Interviewer: An arginine on a target helix sits between loops from both chains of our antibody Fv. The target is the ribonuclease P protein component of Clostridium botulinum: MKENKIRKNKEFRHVYRRGKSYSNRLLVLYICKNRCNINRLGVSVSKKVGKSVIRNRVKRLIKESYRLNLDENMKKGYDLVFIARNSSNDRDYKDIESALINLLKKAGIYN

The starting Fv is: VH: QVQLVQSGAEVKKPGSSVKVSCKASGGTFNNYNIHWVRQAPGQGLEWMGIIFILLDETYYNQRFKGRVTITADESTSTAYMELSSLRSEDTAVYYCAREQKSPKSDDREAVWGQGTLVTVSS VL: DIVMTQTPLSLSVTPGQPASISCRSSQSLVDIKGDSVLHWYLQKPGQSPQLLIYEASNRASGVPDRFSGSGSGTDFTLKISRVEAEDVGVYYCMQDLEDSDTFGQGTKLEIK

The predicted pose of the binder on its target:
Amino acid sequence: MKENKIRKNKEFRHVYRRGKSYSNRLLVLYICKNRCNINRLGVSVSKKVGKSVIRNRVKRLIKESYRLNLDENMKKGYDLVFIARNSSNDRDYKDIESALINLLKKAGIYN
Amino acid sequence: QVQLVQSGAEVKKPGSSVKVSCKASGGTFNNYNIHWVRQAPGQGLEWMGIIFILLDETYYNQRFKGRVTITADESTSTAYMELSSLRSEDTAVYYCAREQKSPKSDDREAVWGQGTLVTVSS
Amino acid sequence: DIVMTQTPLSLSVTPGQPASISCRSSQSLVDIKGDSVLHWYLQKPGQSPQLLIYEASNRASGVPDRFSGSGSGTDFTLKISRVEAEDVGVYYCMQDLEDSDTFGQGTKLEIK
Repeated sequence: MKENKIRKNKEFRHVYRRGKSYSNRLLVLYICKNRCNINRLGVSVSKKVGKSVIRNRVKRLIKESYRLNLDENMKKGYDLVFIARNSSNDRDYKDIESALINLLKKAGIYN
Repeated sequence: QVQLVQSGAEVKKPGSSVKVSCKASGGTFNNYNIHWVRQAPGQGLEWMGIIFILLDETYYNQRFKGRVTITADESTSTAYMELSSLRSEDTAVYYCAREQKSPKSDDREAVWGQGTLVTVSS
Repeated sequence: DIVMTQTPLSLSVTPGQPASISCRSSQSLVDIKGDSVLHWYLQKPGQSPQLLIYEASNRASGVPDRFSGSGSGTDFTLKISRVEAEDVGVYYCMQDLEDSDTFGQGTKLEIK
């Protein structure tokens, strides 16, 4: 409730079952209203993206992109889960950042 | 608008398998969460499982103990349910359903296929 | 699995009279957001099920306002304020709190 990260499998499944989804070539976003005044972030990278070194790199890029693009005008009160698609395996920070911003705009929470 | 059209009725022998298809139209298939539900003649609804197509994740009713396999083919916008080791008590109408939050609102939307009768008899 | 118990299993109602169907779960249906994830469906004769009420009390699109849902936690009620001939069918409650969804056994509504 007060944490800014989604950690438990049950919480991820809740967002998948109750939320809306948006996608582009690199990422998927699931988003669901919560009952807190903060946004919480979850990140999932499937084994299809690559070996563990590649998956951890992609995960870090998503988390860093999100952190560096937090905006005071961003709507609050949402659980957000980003899922990396296969084609993200060889993308750099700018590619991931652009894909992440695109999804935040599609979801209507980023000005 | 989303529509789900299922494959036609089938007659099967005990011990065989059946694979029912569910073709979707009118939306972005990748975003669908597809349930499978069956109904034996004169009986209630029984949930079989769900696939989250975008995640390629499935959850099954444990009553079926590995006899059910749910898959999806994004290229044809079709979900499948396969039930193996058929018994006479598997005779039922099998439904697929998309039930999830609307992309446009916070409302829950439900779309059910027309149902597929599977008859298991010797 | 979460067991869903409906009462009554059968209901015979004069048109224009109210009807009430109860659903009880073996454990709380309150999710991590505090919503009760209990849904009601109607299956009319010869048709696929249709969603009536979601999350205990929200009417699905196109559902007449004579249908209402209430309750939380483990005890839930579907009410029809004035039964019409088109309301004939079998009513099911269903929960989707955890990985395995379960339905109640159904309540058949008939017209006297």

Designer: That is target R18, in a basic patch with R13 and R17. Numbering runs sequentially along each chain. Nothing here is measured: structures and outcomes alike come from a prediction model.

Interviewer: The first mutant has heavy-chain L55M and K101Q, and light-chain D99E. The leucine rests on target Y16, Y30 and I83, the lysine lies along R18 to K20, and the aspartate pairs with R13. What happens?

Designer: It is predicted to slightly destabilize the complex relative to the parent, our best design so far. The pose shifts, and salt bridges to target R13, K33 and K48 disappear, which may explain the cost.

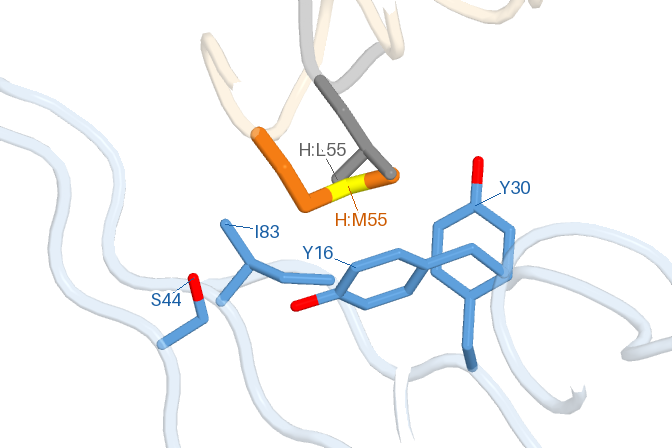
Heavy-chain L55M, old side chain gray and new orange, with target Y16, Y30 and I83 in blue. Here and below, any dashes link polar atoms that lie close in one sampled model; a bond that most other predictions lack is treated as absent in the text.

Interviewer: What about heavy-chain Q100E, K101F and S105T? The glutamine has no steady partner, the lysine bonds to target R18's backbone, and the serine's backbone bonds to K20.

Designer: Destabilization is predicted. The glutamate pairs with target K20 and the phenylalanine reaches C32, K33 and Y78, but this apparently cannot repay the lost hydrogen bonds and the salt bridges to K33 and K48.

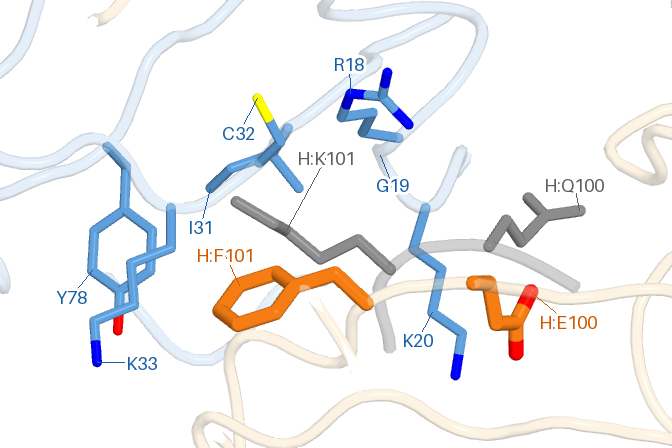
Heavy-chain K101F and Q100E with target R18, K20, K33 and Y78, the old binder overlaid on the new pose.

Interviewer: Next come heavy-chain L54V and S105T with light-chain K33N. The leucine touches target V28, the serine K20, and the lysine H14 and K33 to R35.

Designer: This mutant is predicted to stabilize the complex greatly and becomes the parent. The valine touches target V28 and I83, the threonine only grazes K20, and the asparagine hydrogen-bonds to H14 and the K33 backbone. A neutral amide plausibly suits that basic stretch better than lysine, though no single change can claim the credit.

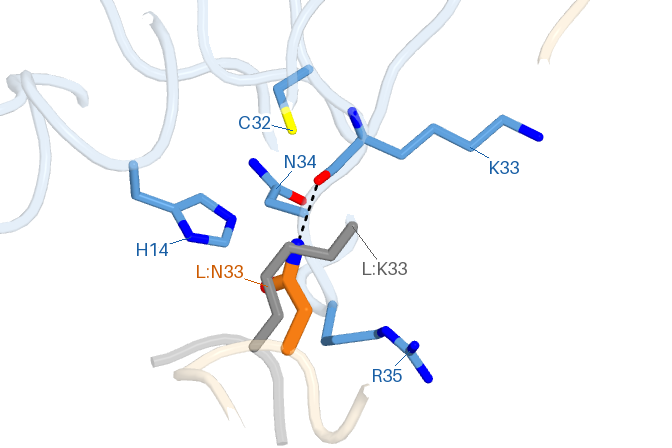
Light-chain K33N with target H14, K33, N34 and R35.

Interviewer: And heavy-chain V54L and Q100L with light-chain N33Y? The valine and asparagine hold those contacts, while the glutamine brushes target S21 and Y30.

Designer: The prediction is a large destabilization. The tyrosine bonds to target D79 but gives up the bonds to H14 and K33. Heavy-chain L54 loses target I83, and the pose shifts, perhaps to accommodate the added bulk.

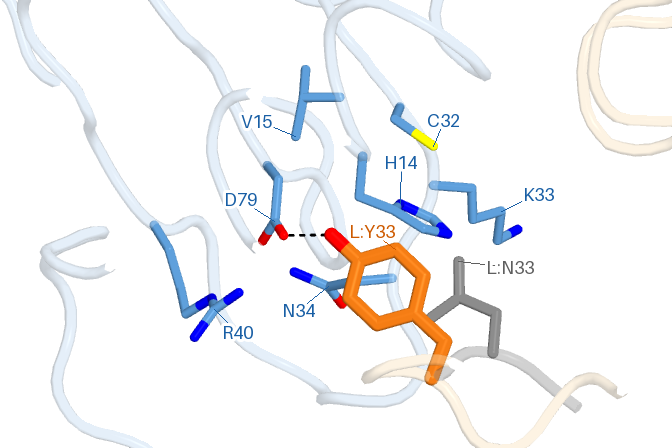
Light-chain N33Y with target H14, N34 and D79.

Interviewer: Take heavy-chain I50E, L55I and K101E. The isoleucine skims target R17, the leucine meets Y16 and I83, and the lysine covers R18 to K20.

Designer: Together they are predicted to destabilize the complex severely. Heavy-chain E50 pairs with target R13 and R17, and the new isoleucine keeps the leucine's partners. But heavy-chain E101 makes only faint contact, and contacts with target S21 and R85 go. Extra salt bridges seemingly cannot replace that fit.

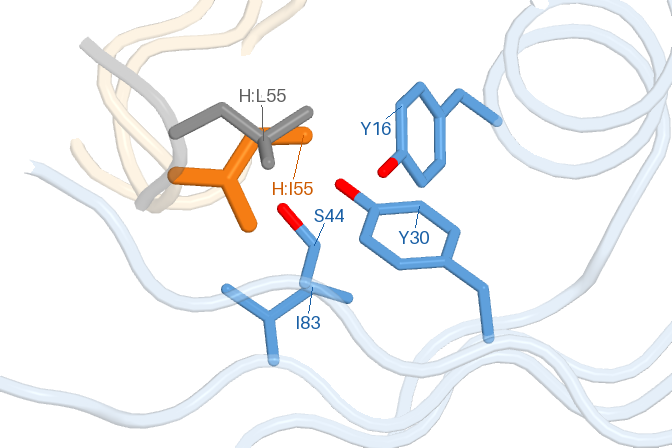
Heavy-chain L55I with target Y16, Y30 and I83.

Interviewer: How about heavy-chain E99M and K101Y? The glutamate has no lasting target contact, and the lysine lies on that same stretch.

Designer: The pair is predicted to destabilize the complex. The methionine finds no partner, the tyrosine keeps only target R18, and contacts with S21, Y22 and R85 are lost. This mutant alone cannot tell us which change matters.

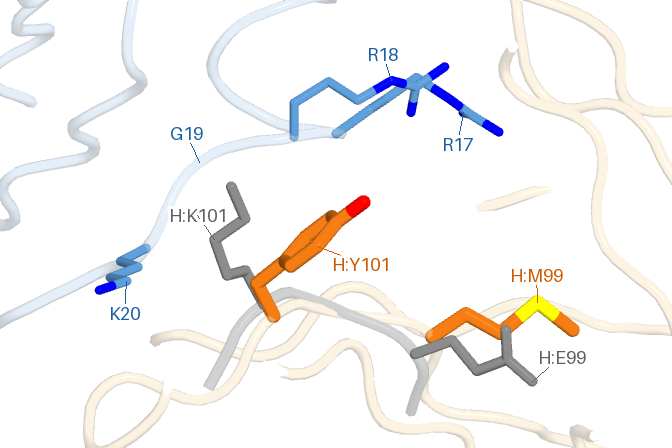
Heavy-chain K101Y and E99M with target R17 to K20.

Interviewer: Now heavy-chain K101D, at that lysine again, with light-chain D96E and D99W. The two original aspartates pair with target R18 and R13, respectively.

Designer: Strong destabilization is predicted. The new aspartate loses target R18, the glutamate pairs with R17 instead of R18, and the tryptophan touches R13 without a salt bridge. Disrupting those arginine pairings is a likely cause.

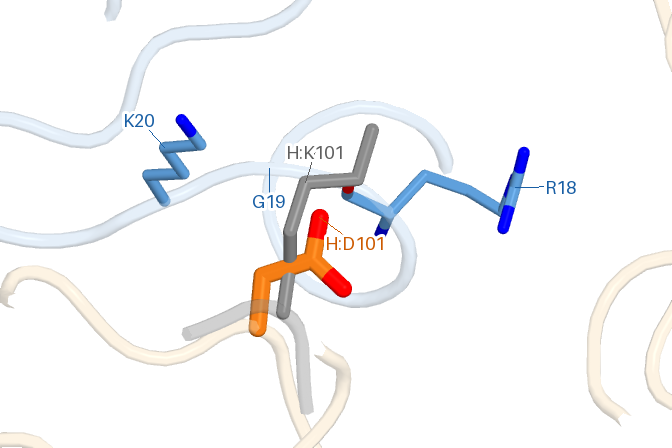
Heavy-chain K101D with target R18, G19 and K20.

Interviewer: What of heavy-chain N30G and V54L with light-chain N33Y? In order, the old residues meet target R85, the V28 and I83 patch, and H14, K33 and R35.

Designer: They are predicted to destabilize the complex. The glycine loses target R85, the leucine keeps the valine's partners, and the tyrosine again trades bonds to H14 and K33 for one to D79. Either loss could contribute.

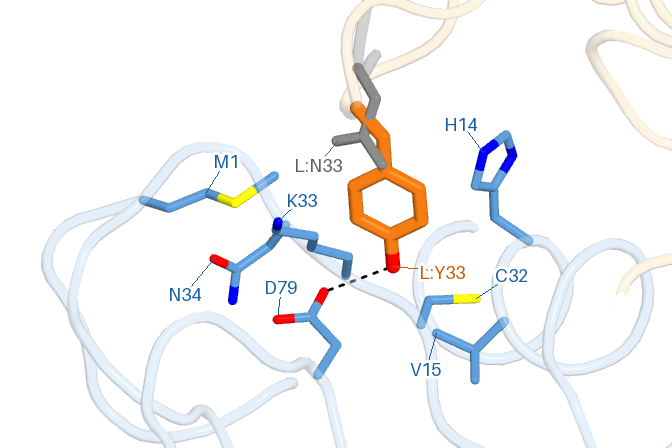
Light-chain N33Y with target M1, H14, C32, N34 and D79.

Interviewer: And heavy-chain K101Y alone, replacing the lysine along target R18 to K20?

Designer: Predicted stability is essentially unchanged, so the parent stays. The tyrosine touches only target R18, so the lysine's wider reach seems dispensable. That points to heavy-chain E99M, alone or in combination, as the earlier pair's problem, though its contacts don't show why.

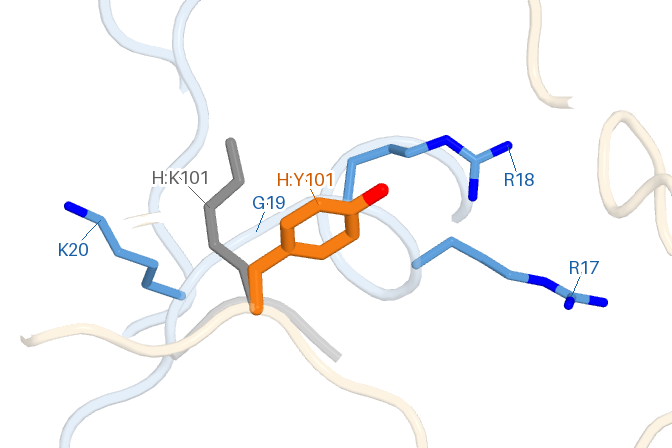
Heavy-chain K101Y with target R17 to K20.

Interviewer: Consider heavy-chain N31S and D106W. The asparagine bonds to target S21 and Y30, and the aspartate pairs with K20.

Designer: The prediction stays about level. The serine's backbone bonds to target S21, while the tryptophan spreads across K20, I31 to K33 and Y78. New packing may simply offset lost polar contacts.

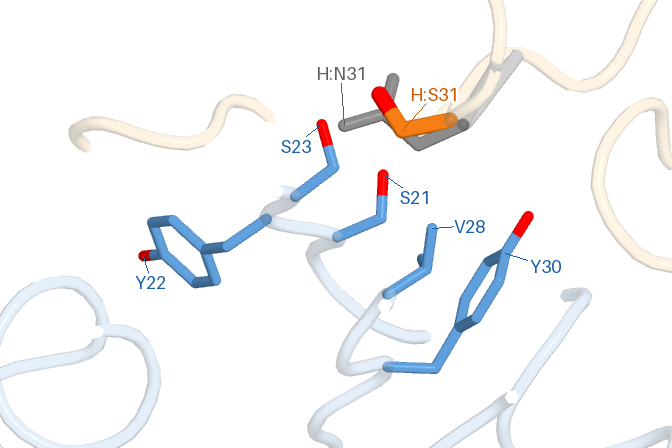
Heavy-chain N31S with target S21, S23 and Y30.

Interviewer: What about heavy-chain N30H and F52W? The asparagine leans on target R85, the phenylalanine on Y16 and R17.

Designer: Neither stabilization nor destabilization is predicted. The histidine hydrogen-bonds to target S23 and R85, but the tryptophan loses R17 and packing on R13 falls away, so the effects may cancel.

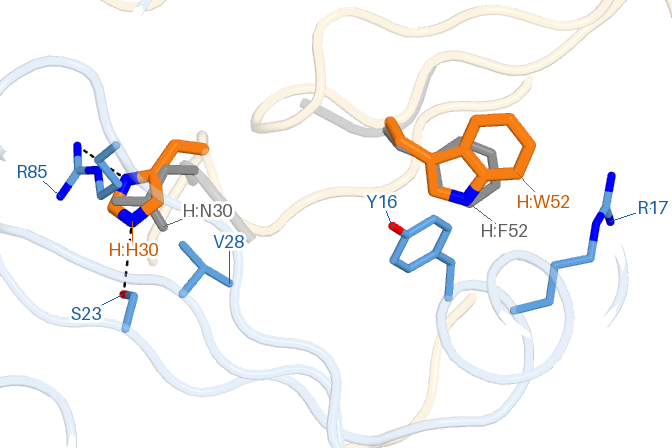
Heavy-chain N30H and F52W with target Y16, R17, S23 and R85.

Interviewer: And heavy-chain H35Q, where the histidine just brushes target R17?

Designer: It leaves predicted stability about the same. The glutamine has no steady partner, suggesting that this position contributes little directly.

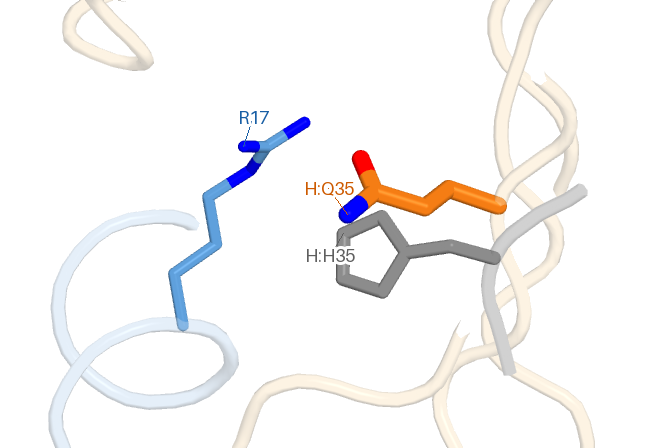
Heavy-chain H35Q with target R17.

Interviewer: Next, heavy-chain N30Y and light-chain S100I. The asparagine touches target R85, while the serine has no regular contact.

Designer: Again the predicted effect is neutral. The tyrosine bonds to target S23 and R85 and reaches V28, and the isoleucine stays unengaged. The contacts don't explain why nothing is gained.

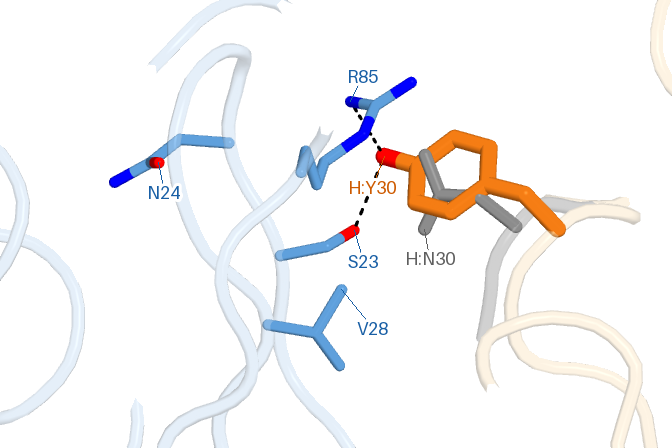
Heavy-chain N30Y with target S23, V28 and R85.

Interviewer: How does heavy-chain N30I fare with light-chain E98T? That is the same asparagine by target R85, and the glutamate's backbone bonds to R17.

Designer: The mutant is predicted to stabilize the complex slightly and becomes the parent. The isoleucine spans target V28 and R85, while the threonine preserves the backbone bond. Compact hydrophobic packing may help, but neither change is isolated.

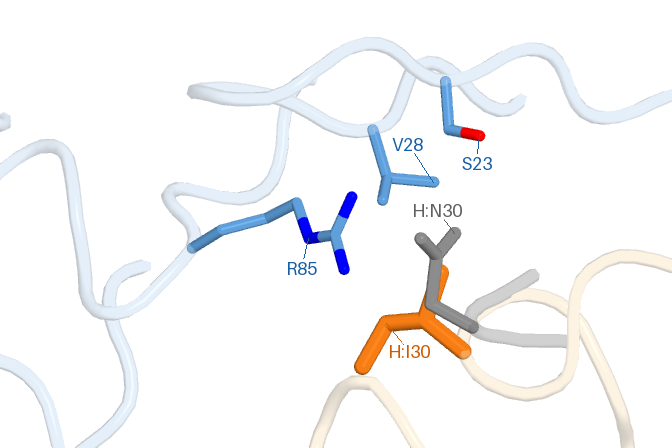
Heavy-chain N30I with target S23, V28 and R85.

Interviewer: Then heavy-chain V54Y with light-chain S100T? The valine sits on target V28 and I83, and the serine remains without a partner.

Designer: This is predicted to destabilize the complex. The threonine makes no steady contact. The tyrosine adds bonds to the target backbone at A84 to N86, but heavy-chain I30 loses target V28 and R85, suggesting that the ring displaces it.

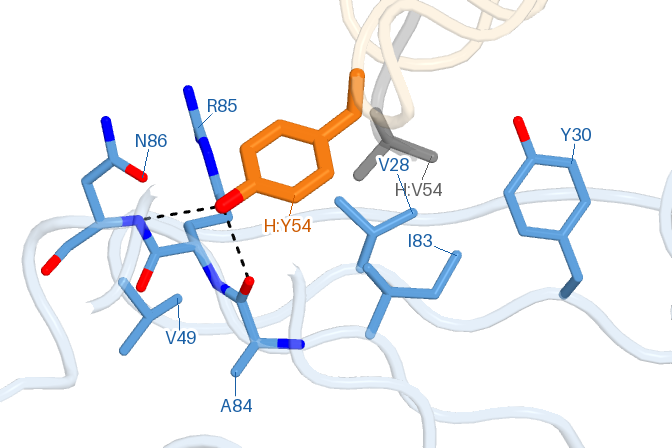
Heavy-chain V54Y with target V28 and I83 to N86.

Interviewer: What about heavy-chain N31T? The asparagine rests against target S21, and its backbone bonds to target Y30.

Designer: A slight stabilization is predicted, making this the parent. The threonine keeps the same contacts, so they offer no explanation, though its branched side chain might steady the loop.

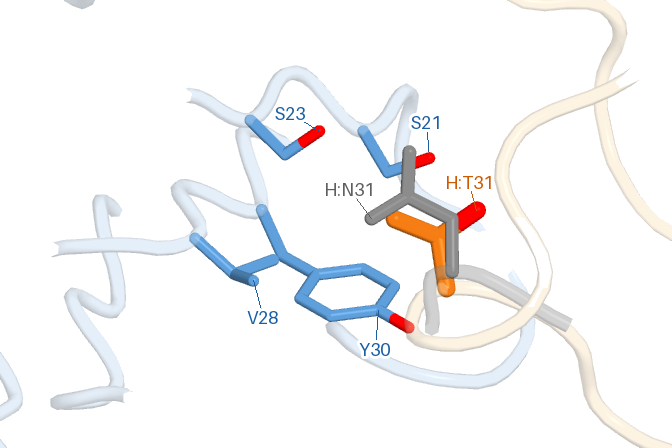
Heavy-chain N31T with target S21 and Y30.

Interviewer: And heavy-chain Q100D, where the glutamine lightly touches target R17 and Y30?

Designer: It is predicted to destabilize the complex slightly. The aspartate finds no steady partner, heavy-chain K101 loses its packing on target R18, and light-chain D96 loses a salt bridge to target R17. The cost may therefore be indirect.

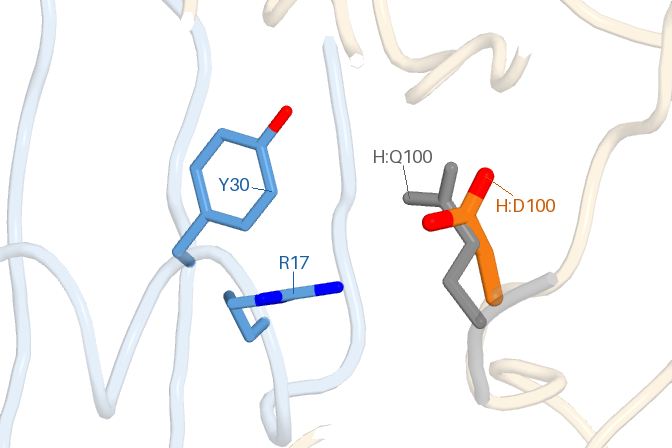
Heavy-chain Q100D with target R17 and Y30.

Interviewer: Which design comes out best?

Designer: The one carrying heavy-chain N30I, N31T, L54V and S105T with light-chain K33N and E98T. Together these are predicted to stabilize the complex greatly over the start, with a confidently modelled interface. Its sequence is: VH: QVQLVQSGAEVKKPGSSVKVSCKASGGTFITYNIHWVRQAPGQGLEWMGIIFIVLDETYYNQRFKGRVTITADESTSTAYMELSSLRSEDTAVYYCAREQKSPKTDDREAVWGQGTLVTVSS VL: DIVMTQTPLSLSVTPGQPASISCRSSQSLVDINGDSVLHWYLQKPGQSPQLLIYEASNRASGVPDRFSGSGSGTDFTLKISRVEAEDVGVYYCMQDLTDSDTFGQGTKLEIK

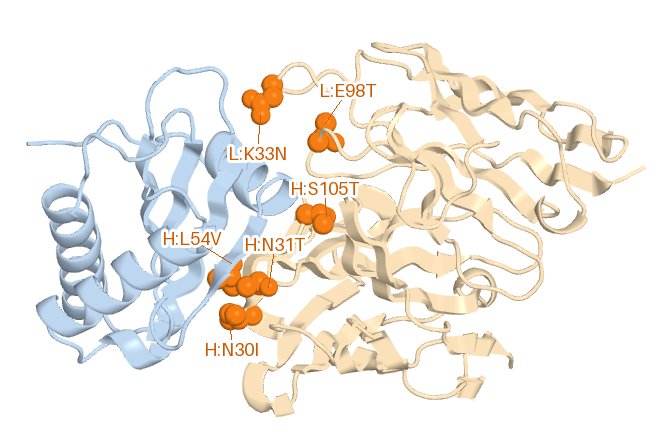
The final complex, target pale blue and binder pale orange, with changed side chains as orange spheres.

Interviewer: So what does this target want from a binder?

Designer: The predictions favor well-placed acids: light-chain D96, D99 and D101 against target R13, R17 and R18, and heavy-chain D56, E74 and D106 against target K48, R85 and K20. They favor compact hydrophobic residues at heavy-chain 30 and 54 around target V28, with heavy-chain F52 and L55 covering target Y16. Threonine suits heavy-chain 31, and a small, neutral hydrogen-bonding residue appears to suit light-chain 33.

They disfavor mutants with more bulk at heavy-chain 54 or light-chain 33, acids at heavy-chain 100 or 101, or broken arginine salt bridges, though most of that evidence comes from combined changes. Overall, they favor preserving the surrounding fit over simply adding contacts or negative charge.